# Reworking a helical minibinder against a CoA-binding domain

A tyrosine on one of the target's helices marked this site, with a hydrophobic patch and a glycine-containing loop nearby. The target was a CoA-binding domain-containing protein from Spizellomyces, and the binder was a 74-residue, three-helix miniprotein. All structures and binding effects here were computed, and none was measured in a lab.

Target sequence: MDTHLRNLHRFTKPLFKSLPIIAPRLNSTFGYLPDIGTMGAAQNQIEFFKAGKFAVVGASADRSKYGNKVFRWYLDHNLSVVPINPKSPTIESHQTHASLSALPSPSEYAVSILTPPKVTSSVIAEAASLGIKNVWMQPGSDSPEVVALARQNGMNVIAGGPCILVSGEEAMKAAAKL

Starting binder: MNVEGMNEYERKMYEIFQILIEILKKRKGEKARYYYKQALNMYYAFMFFVENGYEEGIKEMAQELKELIEEILQ

Predicted structure:
């Protein structure tokens, strides 16, 4: 029995006292990793990296923002990536594009999305119209409605919790072996 | 780690995430690695919600965090 984890639970109880317990529904809504003990990268994450060209919607010039951290993750792994942001002209010394429709051959890109869910809905509608097949909605960018929209359009969807900063390297390496 | 701009509720959640992540980071085994990745994924979502002022998502996240801790303790 892990005494440190039990002490943490006792510490957290006051924070959660006023909230309803809806554990099974919340887990299914936000997703989770496969069963305990699974080591391999998720198949949808491997498929995402096979695209070979990447775009980050919600990329940011502000290094404290996750839109910058994710964009720099792609750069640090020597992946072909472009930043999508309608307001910043450059991000990390790379020319930005205002939208996915501004990309050359947009259907070739796999897209990481770091936008609030309402904005993500518009991004998915645009991506569908452009023939984009692979989308990775970073934690906090998805909703059940947006995920359903992307799946209805036949996309390979990563959503419901997985963060590229956590599992992207493993998935990228697995994709390279295939 | 600067928590500038966080309200009292958000700061308490941030502290819980830091404690949980540090405990799991130091544990060995596949079960600990699995829960460590879960905690990190949730932490990044939490920070993204804070960054964007998405209060409704933060409230939903508190319940998911409670569930994760309970699952780890089973």
């Amino acid at each position: 029995m892990d005494t440190h984890l039990r002490n943490l639970h006792r510490f957290t109880k006051p924070l959660f006292k006023s909230l309803p317990i809806i554990a099974p529904r919340l887990n299914s809504t936000f997703g989770y990793l496969p069963d305990i003990g699974t080591m391999g990268a998720a198949q949808n994450q491997i498929e995402f990296f096979k695209a070979g060209k990447f775009a980050v919607v919600g990329a940011s010039a502000d290094r404290s923002k996750y839109g910058n951290k994710v964009f720099r993750w792609y750069l640090d792994h020597n992946l072909s990536v472009v930043p999508i942001n309608p307001k910043s002209p450059t991000i990390e010394s790379h020319q930005t594009h205002a939208s996915l429709s501004a990309l050359p051959s947009p259907s070739e890109y796999a897209v990481s999305i770091l936008t609030p869910p309402k904005v993500t809905s518009s991004v998915i509608a645009e991506a569908a119209s452009l023939g984009i097949k692979n989308v990775w909605m970073q934690p906090g960018s998805d909703s059940p409605e947006v995920v359903a929209l992307a799946r209805q359009n036949g996309m390979n969807v990563i959503a419901g919790g997985p963060c590229i900063l956590v599992s992207g390297e493993e998935a990228m390496k697995a994709a390279a072996k295939l | 780690m600067n928590v500038e701009g966080m309200n009292e509720y958000e700061r308490k959640m941030y502290e819980i995430f830091q404690i949980l992540i540090e405990i799991l980071k130091k544990r060995k085994g596949e079960k600990a690695r699995y829960y460590y990745k879960q905690a990190l994924n949730m932490y990044y979502a939490f920070m993204f919600f804070v960054e964007n002022g998405y209060e409704e998502g933060i409230k939903e996240m508190a319940q998911e965090l409670k569930e994760l801790i309970e699952e780890i303790l089973q």

At the start, binder helices 1 and 3 lay against the target's N-terminal helical stretch, including L5, L8, L15 and F16. Binder helix 2 ran past target V166, P139 and that tyrosine, Y66. Each step was compared with the baseline, meaning the best design up to then.

## Step 1: Y9->R

Checked in silico, Y9->R looked like a wash. In binder helix 1, tyrosine had only grazed target L15 and L19. Arginine rested against L19, plausibly using its long aliphatic stem, while helix 3 lost contacts with target T12 and F16. The baseline stayed.

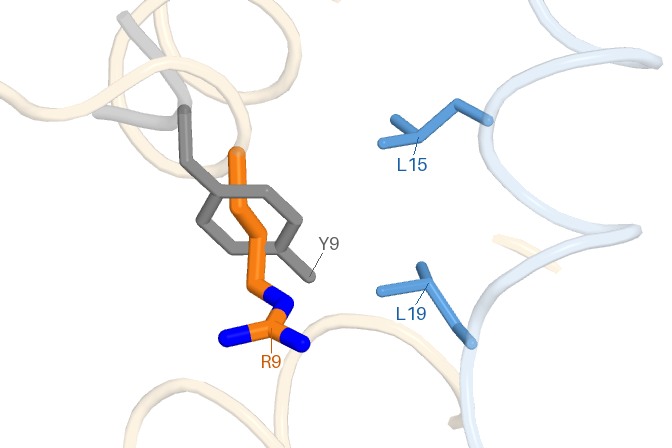
Y9->R near target L15 and L19, with the old side chain gray, the new one orange and target residues blue. The close-ups each come from a single predicted structure, whose polar contacts are dashed; the discussion ignores those that don't recur across predictions.

## Step 2: Y34->V and N52->R

The predicted consequence of Y34->V with N52->R was preserved binding. In helix 2, V34 swapped tyrosine's faint contact with target D35 for a hydrophobic one with I36, and R52 sat more fully against target P116 than asparagine had. The pose shifted, gaining hydrogen bonds to target S18 and P20 but shedding some packing. Neither replacement was kept.

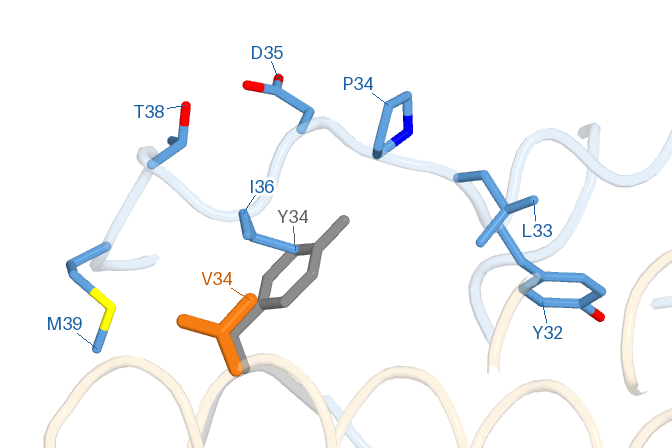
Y34->V beside the target stretch that includes P34, D35 and I36.

## Step 3: E51->D

With E51->D, modelled binding held steady. The shorter acid in helix 2 still lay against target K65 and hydrogen-bonded to the Y66 backbone, so either length apparently served. The pose shifted much as in step 2, and the baseline was unchanged.

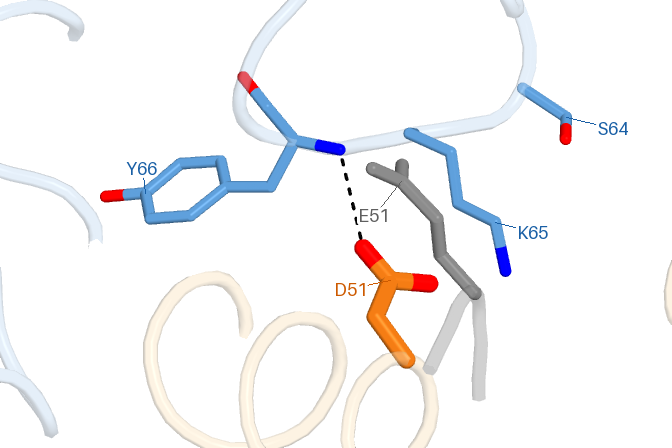
E51->D with target S64, K65 and Y66.

## Step 4: A45->G

A45->G left the binder's predicted hold much tighter. Alanine in helix 2 had pressed against target P139, whereas glycine only brushed P139 and G140. Glycine usually costs helix stability, but removing the methyl may have let the helix settle against this loop.

The pose shifted, and binder Y9 and K12 gained hydrogen bonds to target P20 and S18. Those bonds had also appeared in steps 2 and 3 without benefit, so they hardly explained the gain. G45 joined the baseline.

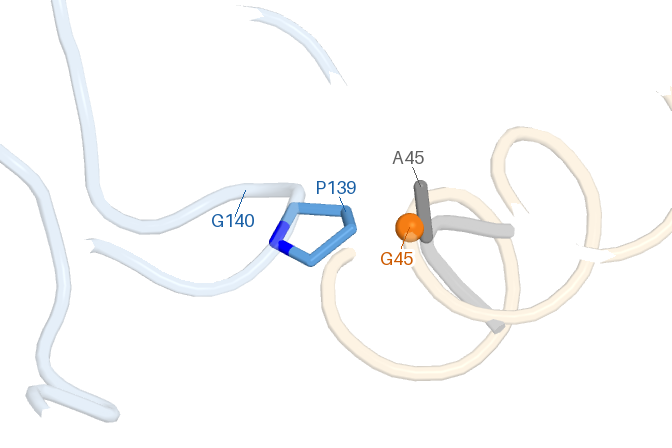
A45->G facing target P139 and G140.

## Step 5: L65->E

Were the binder to take on L65->E, the expected result would be a loss of binding. Leucine in helix 3 had nestled against target F16, but glutamate barely reached F16 or L15. A carboxylate was probably a poor partner for this greasy surface, and helix 1 also lost its hydrogen bonds to target S18 and P20. Leucine stayed.

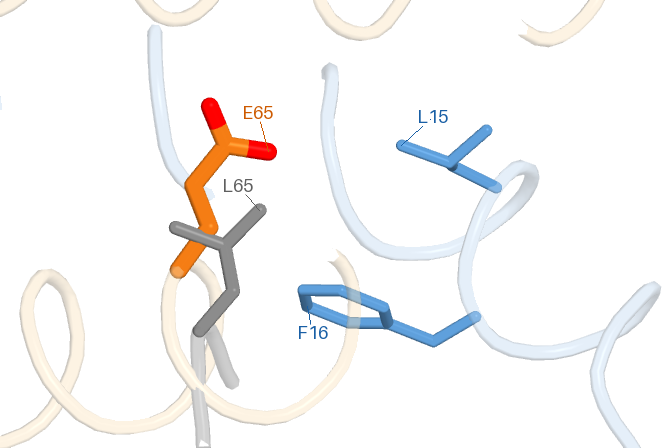
L65->E next to target L15 and F16.

## Step 6: E60->M

The computed effect of E60->M was neutral. Glutamate in helix 3 had formed a salt bridge with target R25, and methionine gave that up to lean on target F30. The new hydrophobic contact may have offset the lost charge pair, though helix 1 contacts changed too. E60 was retained.

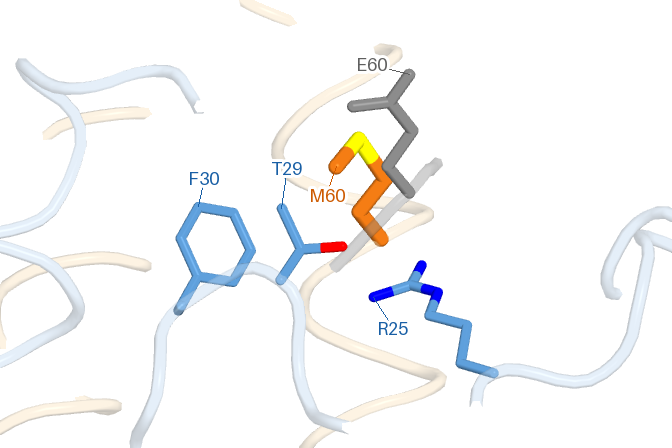
E60->M near target R25, T29 and F30.

## Step 7: L65->V

In silico, L65->V came out about even with the baseline. Valine kept the helix 3 contact with target F16. Together with step 5, this suggested that nonpolar character mattered more here than exact size. It was not carried forward.

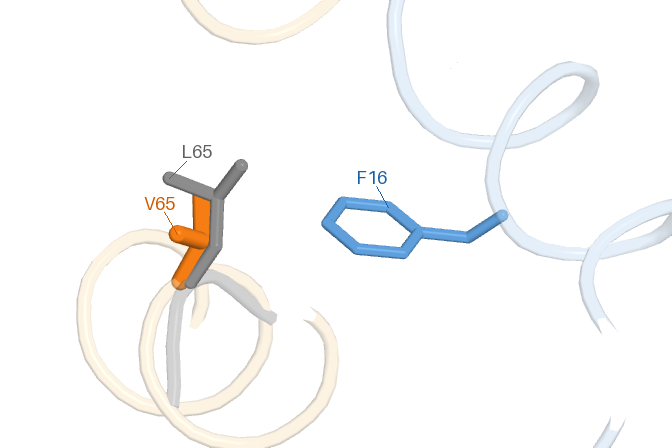
L65->V beside target F16.

## Step 8: N41->Y

The predicted consequence of N41->Y was greatly weakened binding. Asparagine in helix 2 had fitted against target G161, P162 and V166 while hydrogen-bonding to the C163 backbone. Tyrosine touched the same residues but lost that bond. The spot likely needed a compact polar group to satisfy the backbone, so N41 stayed.

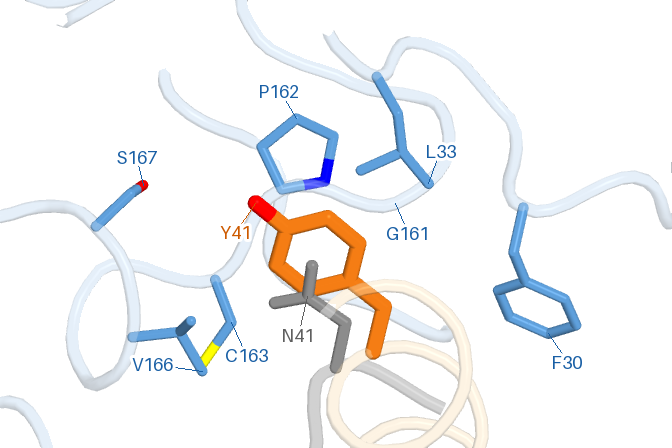
N41->Y among target G161, P162, C163 and V166.

## Step 9: E30->D and E51->F

With E30->D and E51->F together, modelled binding deteriorated sharply, and no reliable pose emerged. Both sat in helix 2, where E30 had lacked a consistent target contact and E51 had engaged target K65 and the Y66 backbone. Losing that polar attachment was the likelier cause, but the replacements were not tested separately. Both were dropped.

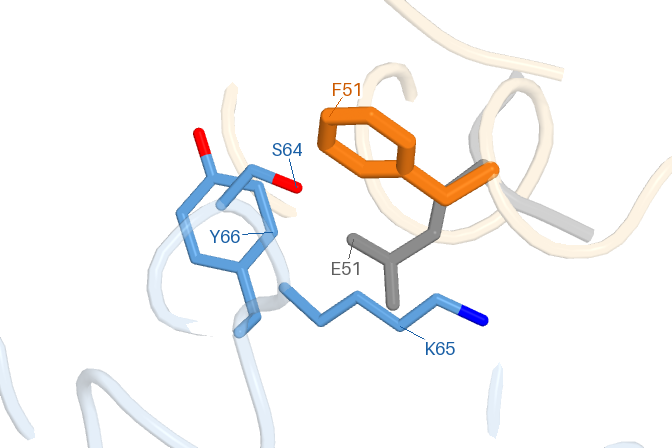
E51->F with target S64, K65 and Y66.

## Step 10: Q38->Y

Q38->Y left the predicted hold far looser. Glutamine in helix 2 had made no persistent contact, while tyrosine reached target F30 and L33 and hydrogen-bonded to the T29 and F30 backbone. Target R25 switched its salt bridge from binder E60 to E67. The contacts did not explain so large a loss, though the ring may have crowded the loop. Q38 remained.

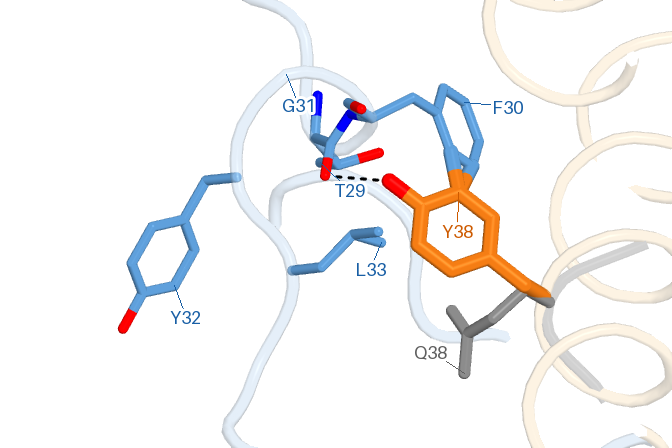
Q38->Y along the target loop from T29 to L33.

## Step 11: E60->W

Adopting E60->W would be expected to cost binding. Like methionine earlier, tryptophan traded helix 3's salt bridge with target R25 for contact with F30, and binder Y9 lost its bond to target P20. Since methionine had been tolerated with those same losses, the rigid, bulky indole was a more plausible culprit than the missing charge alone. The baseline stood.

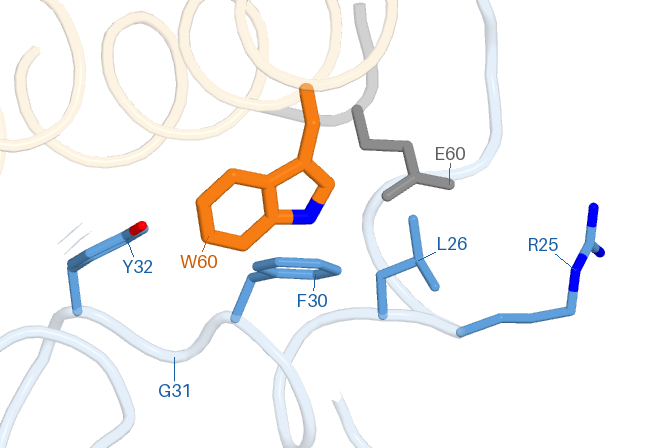
E60->W near target R25, F30 and Y32.

## Step 12: M47->V

The computed effect of M47->V was strongly favorable. Methionine in helix 2 had lain against target Y66, which valine only skimmed. Binder F48 now met Y66 instead, and binder Y34 gained packing and a backbone hydrogen bond with target P34. The shorter side chain may have made room for the aromatic rings to meet. V47 entered the baseline alongside G45.

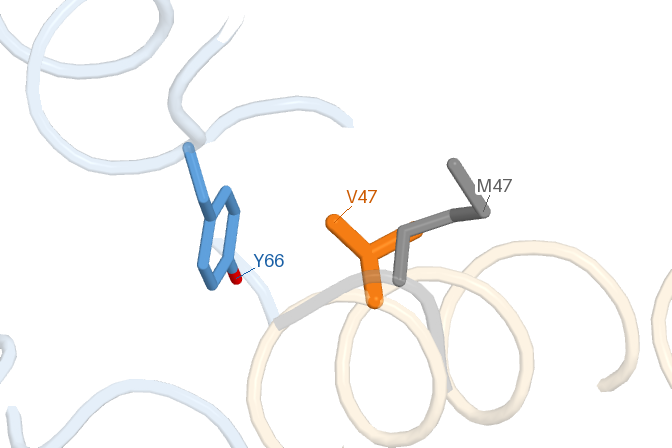
M47->V beside target Y66.

## Step 13: E51->M and N52->S

Checked in silico, E51->M with N52->S looked like a major downgrade, with no trustworthy pose. In helix 2, E51 had contacted target K65 and Y66 and bonded to the latter's backbone, while N52 had merely grazed target P116. As in step 9, a nonpolar side chain at 51 accompanied the collapse, although a second replacement again clouded the cause. Neither was kept.

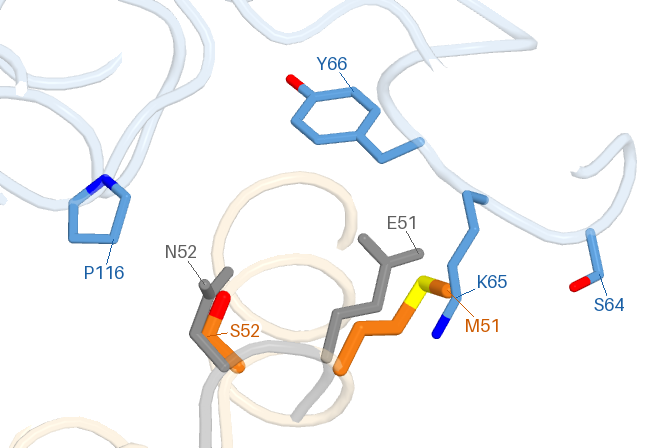
E51->M and N52->S, laid onto the earlier design's pose, with target S64, K65, Y66 and P116.

## Step 14: F49->Y and Y54->D

The predicted consequence of F49->Y with Y54->D was strengthened binding. In helix 2, Y49 kept phenylalanine's contact with target G140 but not with F30. In the following loop, Y54 had lacked a stable partner, whereas D54 formed a salt bridge with target R25. Helix 1 also traded contacts with target L19 and P20 for L5, L8 and L15. The new charge pair was an appealing explanation, but neither replacement was isolated. Both were carried forward.

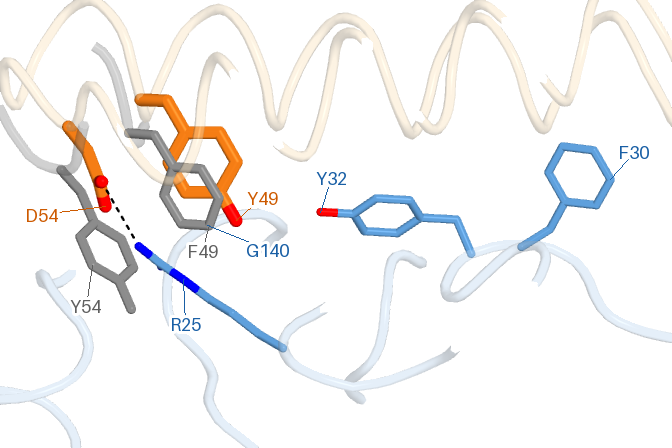
F49->Y and Y54->D with target R25, F30, Y32 and G140.

## Step 15: M42->I

With M42->I, modelled binding fell below the baseline. Methionine in helix 2 had reached target Y32, while the shorter, branched isoleucine found no lasting partner. Binder K31 also lost target I36, and binder Y34 lost its hydrogen bond to target P34. Methionine's flexible reach seemed to matter, and it stayed.

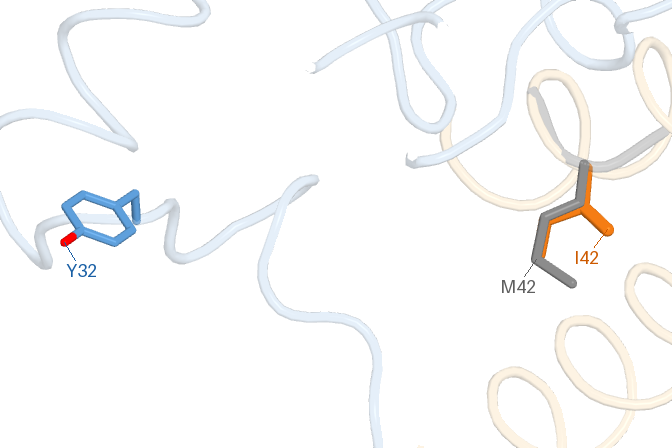
M42->I near target Y32.

## The resulting design

The best design came from step 14 and carried A45->G, M47->V, F49->Y and Y54->D. It was predicted to bind far better than the start, with a confidently modelled interface.

Final binder: MNVEGMNEYERKMYEIFQILIEILKKRKGEKARYYYKQALNMYYGFVFYVENGDEEGIKEMAQELKELIEEILQ

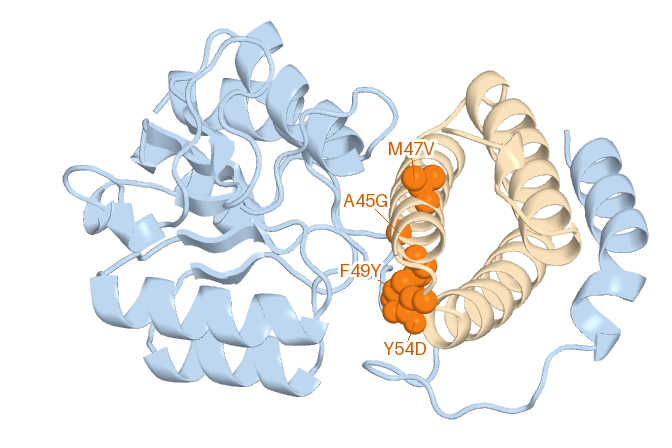
The whole final complex, with the target pale blue, the binder pale orange and side chains that differ from the start as orange spheres.

## What this target wants

The predictions favored a close-fitting helix 2 with small side chains in the tight spots: glycine at 45 opposite target P139, and valine at 47 beside target Y66. Binder Y44 and F48 supplied the aromatic packing around Y66, and a long, flexible M42 reached target Y32.

They also favored specific polar attachments: asparagine at 41 for the target C163 backbone, and glutamate or aspartate at 51 by target K65 and Y66. Binder D54 and E60 both paired with target R25, though D54 arrived together with Y49 and the charge at 60 was replaceable by methionine.

Helices 1 and 3 covered the target's N-terminal stretch with binder I16, I19, L20, I23, I69, I72 and L73, none of which was varied. Position 65 was best kept nonpolar against target F16.

The models argued against tyrosine at 38 or 41, tryptophan at 60, glutamate at 65, isoleucine at 42 and, less certainly, nonpolar residues at 51. Extra contacts were no guarantee, since both of the largest predicted gains came from making a side chain smaller.